The starting design is a nanobody directed against a bacterial 2-amino-thiazoline-4-carboxylic acid hydrolase, and it lies across a largely helical surface using all three CDRs and part of its framework. Structures and outcomes alike are computed, with every effect on binding predicted from scored models rather than measured. Numbering is sequential along each chain.

Target: MDSTDVKNIPLFDEIKIQTKVILPILNALRAELGKEKADTLICNALRPHVRDVYHQIGERKSGTPHEKWEQVWDEVRPRIGENVERDFIKNDSNGREYNVKRCRFAEYFKELNEPELGTILMCDFDYYIAEIGDPIVELTRTQTIMEGADHCDFCYRFNKG

Starting nanobody: EVQLVESGGGLVQAGGSLRLSCAASGSDVIFDSMRWYRQAPGKQRELVASIRYDGKTGYVDSVKGRFTISRDNAENTLYLQMNSLKPEDTAVYYCWDRGTGFRIGEYWGQGTQVTVSS

Structure prediction before any mutation:
């Protein structure tokens, strides 16, 4: 990428590029160490990195934790685009609830037979972004399409603080 | 398997202090993000305090200035120092760990009762 601004790359393209590099390395580690140990090493290496990516976005925002959380999503959501389809249930001052009925990221990682890697690279960022709004923005999500459910069940509670 | 065990609850007079502890076992990743919650009788569970992997802390308004969350990574233990306790702080207090790695989950302790008498 010759001097181009990478911040505008669609997130799905970025994730596919990352996965194409990570997966051969992960498979080499699995062959040497076994699946359980290799997967743990990769998870421990990637989790702080992915969290830092989203927390650095939050560090560039200003205002209350809730306002920062909203601004981070304002930056991130366009990069997701139409790859995630949401059905809103509730959106008011006390909370936000929606279901994700289709997630092309989940389709991609499930086709690779790597839903756990998909969780590390994608699904976990919802919690990392929620941490930017901590303690005001509290996320509960009990299931994901990535892990085999028919929808992801997002429930945000906006606490007083 | 992650197990979280709270201790340090009890009966205390208004204005007093308690120190809650949450010992974690069976997990190498509990140092990530942890929280204290509480649930008073007949009320919804509420977040009280949080601590991020990098040590940054957060508090809800009702406890700011009175409660301090901390952790000891060497001992795998989360703490909640509660000062200037009020009867409104009476609740069962729970520690919480998001659970990280390839399996996303939420791990809860069994809770410890805090009762603040007037």
């Amino acid at each position: 990428m010759d001097s181009t601004d990478v911040k505008n790359i669609p997130l799905f393209d970025e994730i596919k590029i990352q996965t194409k590099v990570i997966l051969p390395i992960l498979n080499a580690l699995r062959a040497e160490l076994g699946k359980e140990k290799a997967d743990t090493l990769i998870c421990n290496a990637l989790r702080p990195h992915v969290r830092d990516v989203y927390h650095q976005i939050g560090e560039r925002k200003s205002g209350t934790p809730h306002e920062k959380w909203e601004q981070v999503w304002d930056e991130v959501r366009p990069r997701i685009g139409e790859n995630v389809e949401r059905d809103f249930i509730k959106n008011d001052s006390n909370g936000r609830e929606y279901n994700v009925k289709r997630c092309r990221f989940a389709e991609y990682f499930k086709e690779l037979n790597e839903p756990e890697l998909g969780t590390i690279l994608m699904c976990d960022f919802d919690y990392y972004i929620a941490e930017i709004g901590d303690p005001i923005v509290e996320l509960t999500r009990t299931q994901t399409i990535m892990e085999g459910a028919d929808h992801c069940d997002f429930c945000y509670r906006f606490n007083k603080g | 398997e992650v197990q979280l065990v709270e201790s340090g609850g009890g009966l205390v007079q208004a204005g007093g202090s308690l120190r809650l502890s949450c010992a974690a076992s069976g997990s190498d990743v509990i140092f990530d993000s942890m929280r204290w919650y509480r649930q008073a009788p007949g009320k919804q569970r509420e977040l009280v305090a949080s601590i991020r992997y990098d040590g940054k802390t957060g508090y809800v308004d009702s406890v700011k200035g009175r409660f301090t969350i901390s952790r000891d990574n060497a001992e795998n233990t989360l703490y909640l120092q509660m000062n200037s306790l009020k009867p409104e702080d009476t609740a069962v207090y729970y520690c919480w760990d998001r659970g990280t790695g390839f399996r996303i989950g939420e791990y809860w302790g069994q809770g410890t009762q805090v009762t603040v008498s007037s």

In CDR1, D32 forms salt bridges with target R47 and R51, S33 hydrogen-bonds to target E131, and R35 pairs with target D134. CDR2 reaches target R51, H55 and D134. In CDR3, R98 pairs with target D124, while F102 and I104 supply nonpolar contact. Framework residues meet target P135, E138, R157 and G161. Each design is compared with the best so far, called the reference, which is initially this nanobody.

With F102→L, the modelled interface improves. The CDR3 phenylalanine lies against target D39, C43, E116 and I120, whereas leucine keeps only D39 and C43. Elsewhere, binder I104 gains contact with target Y127 and Y128, binder R103 pairs with target E147, and binder R98 loses both its bridge to target D124 and its unfavorable proximity to target R47. The smaller side chain may let the loop settle differently. This design becomes the reference.

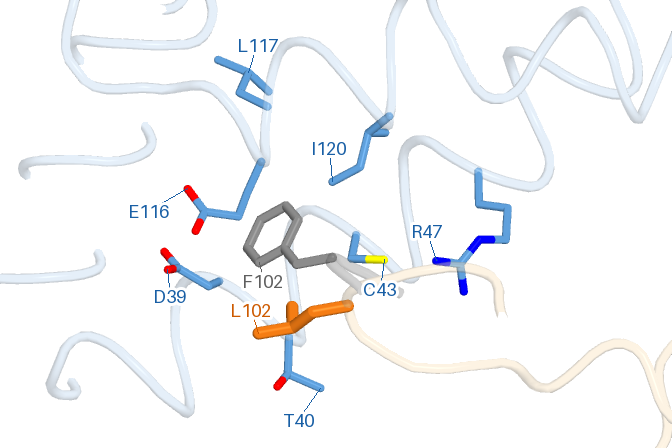
F102→L near target D39, T40, C43 and R47, with the old side chain gray, the new one orange and target residues blue. The close-ups each come from a single predicted structure, whose polar contacts are dashed; the text counts only contacts that most of the models share.

R35→M + G101→A is expected to be a much weaker binder, and it yields no reliable pose. In the reference, R35 only grazes target D134 and E138, while G101 in CDR3 makes a backbone hydrogen bond to target R47. Removing a positive charge near acidic residues or constraining a flexible glycine could each be responsible.

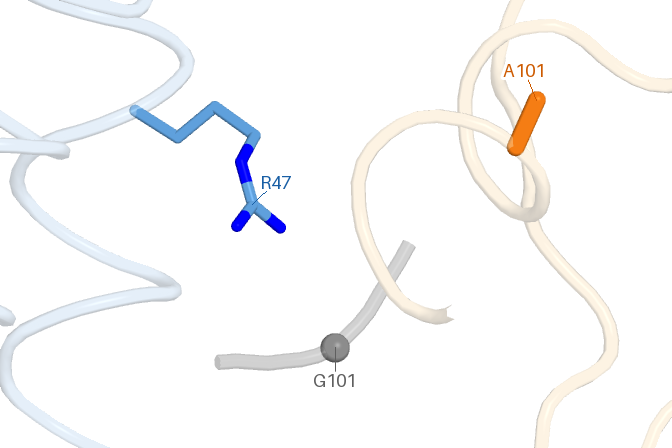
G101→A beside target R47, with the variant laid onto the earlier design's pose.

T100→E underperforms in silico. Both threonine and glutamate at this CDR3 position make only marginal contact with target R47, and the added negative charge produces no salt bridge. The contacts do not explain the decline.

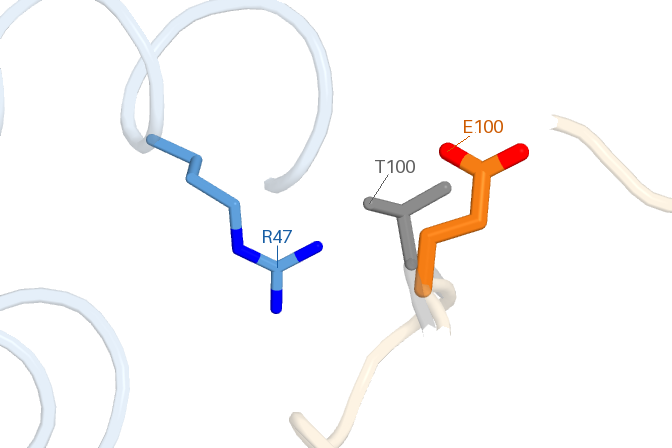
T100→E and target R47.

For Y53→W, the predicted effect is negative. The CDR2 tyrosine rests against target R51 and H55 and hydrogen-bonds to the histidine. Tryptophan, which is larger and lacks the hydroxyl, retains only R51, so the lost polar contact is a plausible cost.

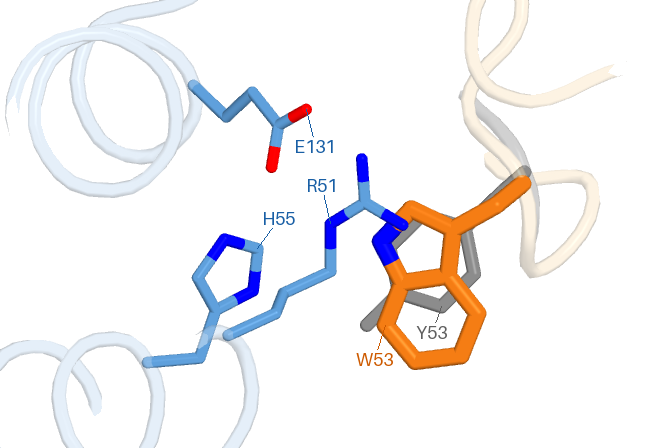
Y53→W with target R51, H55 and E131.

D32→G + R98→F is far inferior by the score, and the model cannot place it with confidence. In the reference, D32 forms a salt bridge with target R51, although it also sits near the like-charged E131 of the target, and R98 lies against target Y127. Two charges disappear together, so neither replacement can be blamed individually.

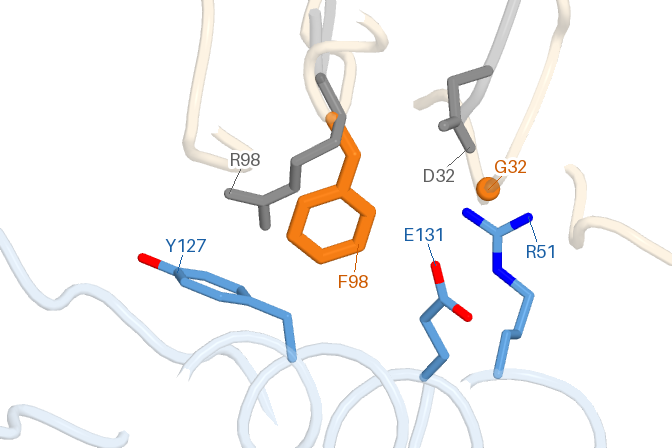
D32→G + R98→F with target R51, Y127 and E131.

V29→S + S33→L outperforms the reference in silico. Position 29 has no persistent target contact before or after, while L33 exchanges serine's hydrogen bond to target E131 for contact through its nonpolar side chain. Binder D32 is no longer close to that glutamate, and binder R52, Y53 and K56 gain interactions with target H55, D52 and E59, respectively. Better seating of CDR1 and CDR2 is a reasonable inference, though the credit cannot be divided. Both replacements are carried forward.

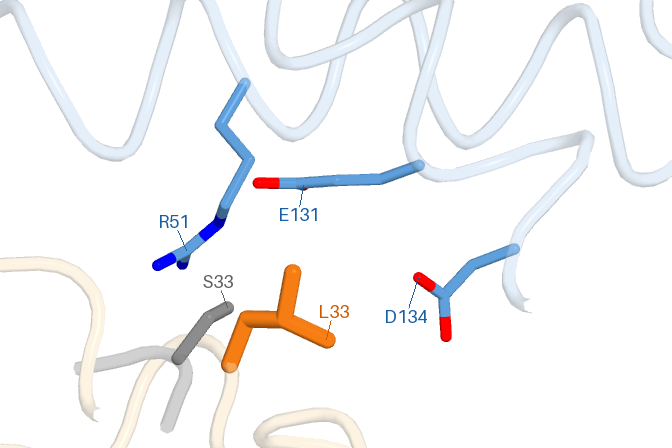
S33→L with target R51, E131 and D134.

With D32→Y, the modelled interface deteriorates. Tyrosine still touches target R51 but cannot reproduce aspartate's salt bridge. Binder L33, R52 and Y53 also lose contacts with target E131, H55 and R51, respectively, which suggests that the bulky ring disturbs its neighbors.

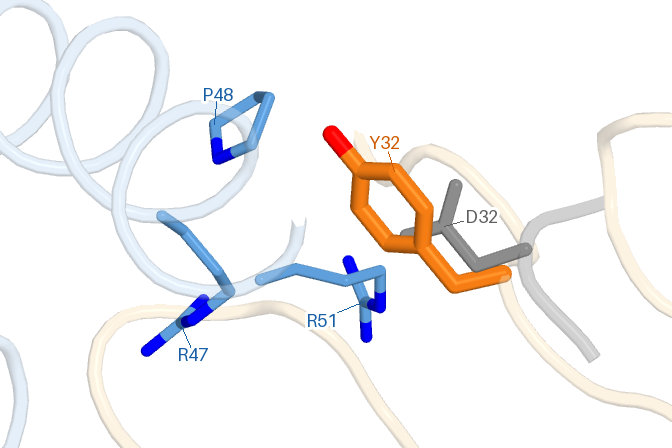
D32→Y with target R47, P48 and R51.

The predicted effect of R98→E is strongly negative, and no dependable pose emerges. By this stage the CDR3 arginine forms a salt bridge with target E131. Reversing its charge would turn that attraction into repulsion, a likely reason for the loss.

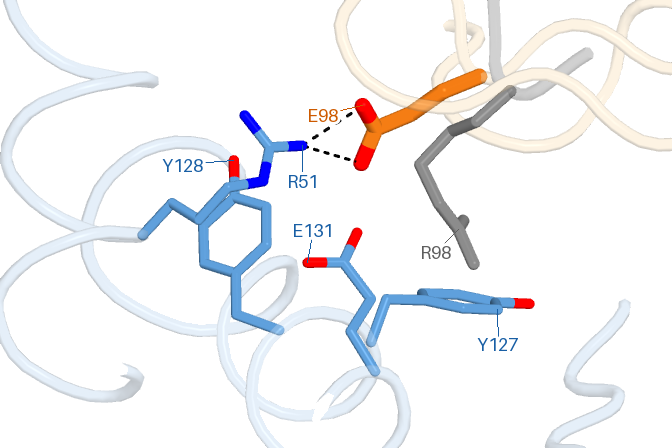
R98→E with target R51, Y127, Y128 and E131.

Y53→D is expected to be a stronger binder. Tyrosine's contact with target R51 and hydrogen bonds to target D52 and H55 give way to a salt bridge with R51, and binder D32 gains a backbone hydrogen bond to the same arginine. Charge pairing appears to outweigh several costs: binder R52 leaves target H55 and approaches the like-charged R51, and binder K64 loses a hydrogen bond to target G161. The reference now includes D53.

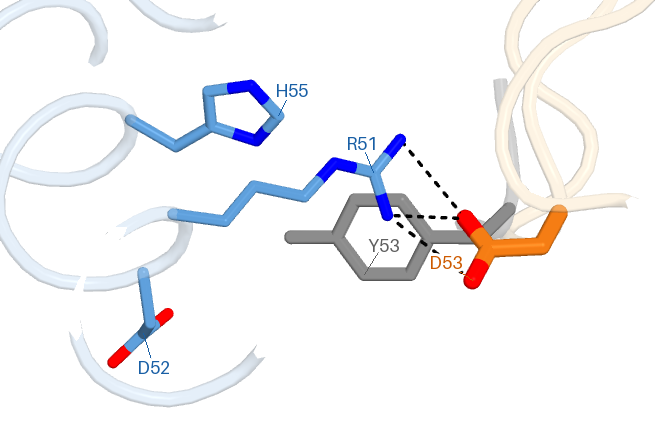
Y53→D with target R51, D52 and H55.

I104→L is essentially level by the score. Both isomers lie against target R47, D124, Y127 and Y128, suggesting that this CDR3 site accepts either branching pattern in an aliphatic side chain of this size. Isoleucine is retained.

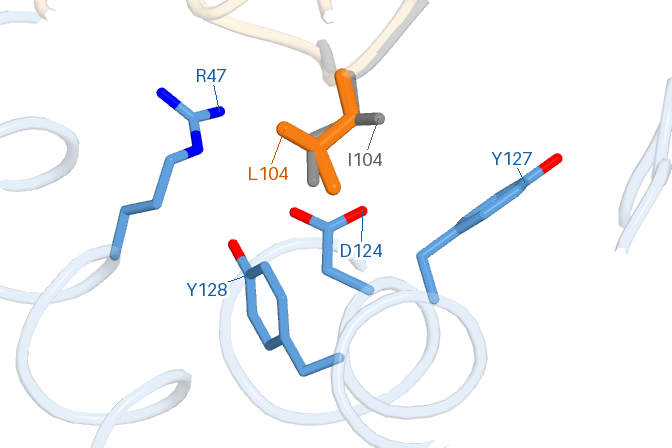
I104→L with target R47, D124, Y127 and Y128.

R35→H underperforms by a wide margin in silico and leaves the pose uncertain. The reference arginine forms a salt bridge with target D134, which the shorter, mostly neutral histidine is poorly suited to maintain. This single replacement points to a need for reach and positive charge, consistent with the earlier methionine-containing design.

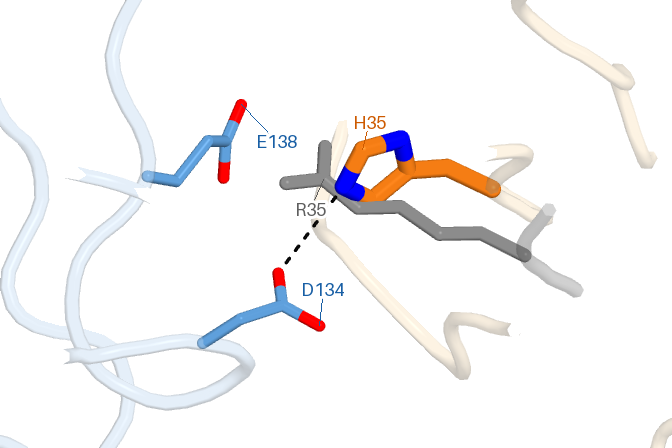
R35→H with target D134 and E138.

With G101→D, the modelled interface deteriorates sharply. Glycine's backbone hydrogen bond to target R47 is reduced to a glancing contact, and binder I104 also loses touch with that arginine. Although aspartate is complementary in charge, the loop geometry permitted by glycine seems to matter more.

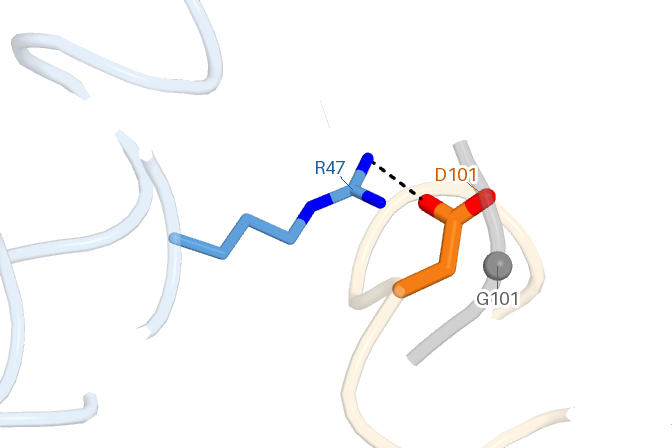
G101→D and target R47.

G105→E is superior by the score. Neither residue at this CDR3 position holds a lasting contact with the target. Binder V60 gains contact with target G161, while binder D61 loses its interactions with target K160 and binder I104 leaves target R47. These shifts offer no clear explanation, and an indirect effect on loop conformation or overall charge is only a possibility. E105 joins the reference.

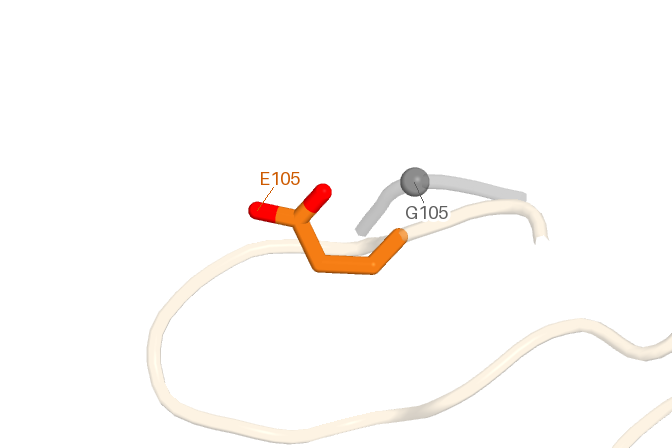
G105→E, with no target residue close enough to be drawn.

D53→N is expected to be a weaker binder. Asparagine is similar in size but uncharged, and the salt bridge with target R51 disappears with no stable contact in its place. Binder D32 switches from a backbone hydrogen bond to a salt bridge with that arginine, and binder D61 regains target K160, evidently without compensating. The comparison supports charge as the advantage of D53.

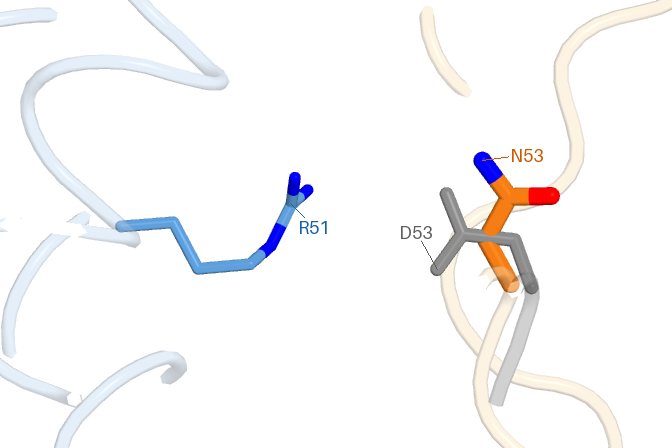
D53→N and target R51.

For T100→I + G101→S, the predicted effect is negative. Threonine now rests against target R47, whereas isoleucine only brushes target N44 and R47. Serine preserves the backbone hydrogen bond to R47, so that bond does not strictly require glycine. Looser contact at position 100 may contribute, but the two effects cannot be separated.

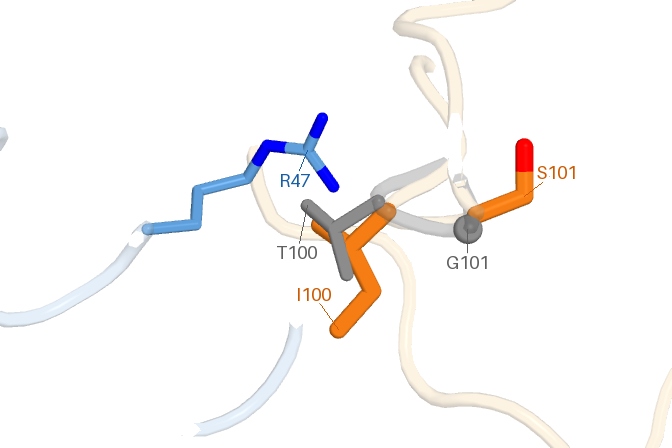
T100→I + G101→S and target R47.

D32→E + I104→F is far inferior by the score. Glutamate keeps aspartate's interactions, including the unfavorable proximity to target E131, and adds a salt bridge with target R51. Phenylalanine keeps target D124, Y127 and Y128 and adds R47. These gains do not account for the result, although either larger side chain might introduce strain.

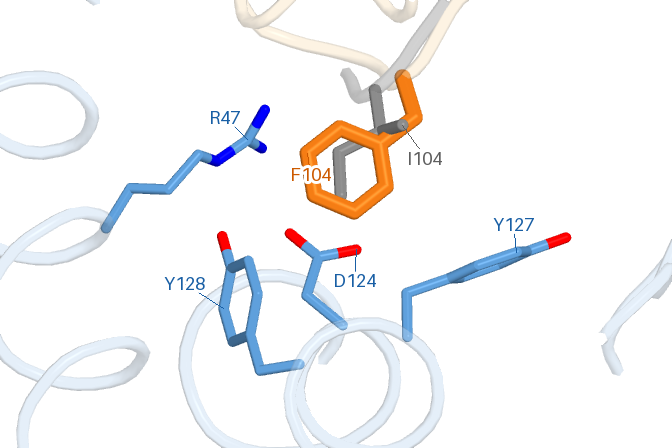
I104→F with target R47, D124, Y127 and Y128.

The best design overall therefore carries V29→S + S33→L + Y53→D + F102→L + G105→E. It is expected to be a much stronger binder than the starting nanobody, and its interface is modelled with confidence.

Final nanobody: EVQLVESGGGLVQAGGSLRLSCAASGSDSIFDLMRWYRQAPGKQRELVASIRDDGKTGYVDSVKGRFTISRDNAENTLYLQMNSLKPEDTAVYYCWDRGTGLRIEEYWGQGTQVTVSS

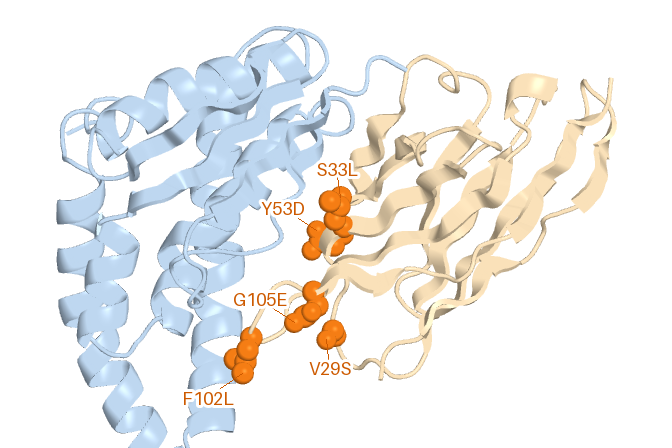
The final complex, with the target pale blue, the binder pale orange and side chains that differ from the start as orange spheres.

The predictions favor a binder that matches this target's alternating charges with side chains of suitable size. Arginines at binder positions 35 and 98 pair with target D134 and E131, and aspartates at 32 and 53 engage target R51. In CDR3, T100, G101 and the backbone of L102 hold target R47, while the L102 side chain covers target D39, T40 and C43. Isoleucine or leucine at 104 suits the patch formed by target D124, Y127 and Y128. Binder Y37, R45, L47, S50 and V60 complete the interface along target D134, P135, E138, R157 and G161, although none is varied here. S29 with L33, and E105, are also favored despite having no steady target contacts in the final model.

The predictions argue against histidine at 35, charge reversal at 98, loss of the negative charge at 53, and aromatic bulk at 32, 53 or 102. They also disfavor acidic residues at 100 or 101, however inviting target R47 appears. A nearby opposite charge or an additional contact does not by itself make a design better in these models.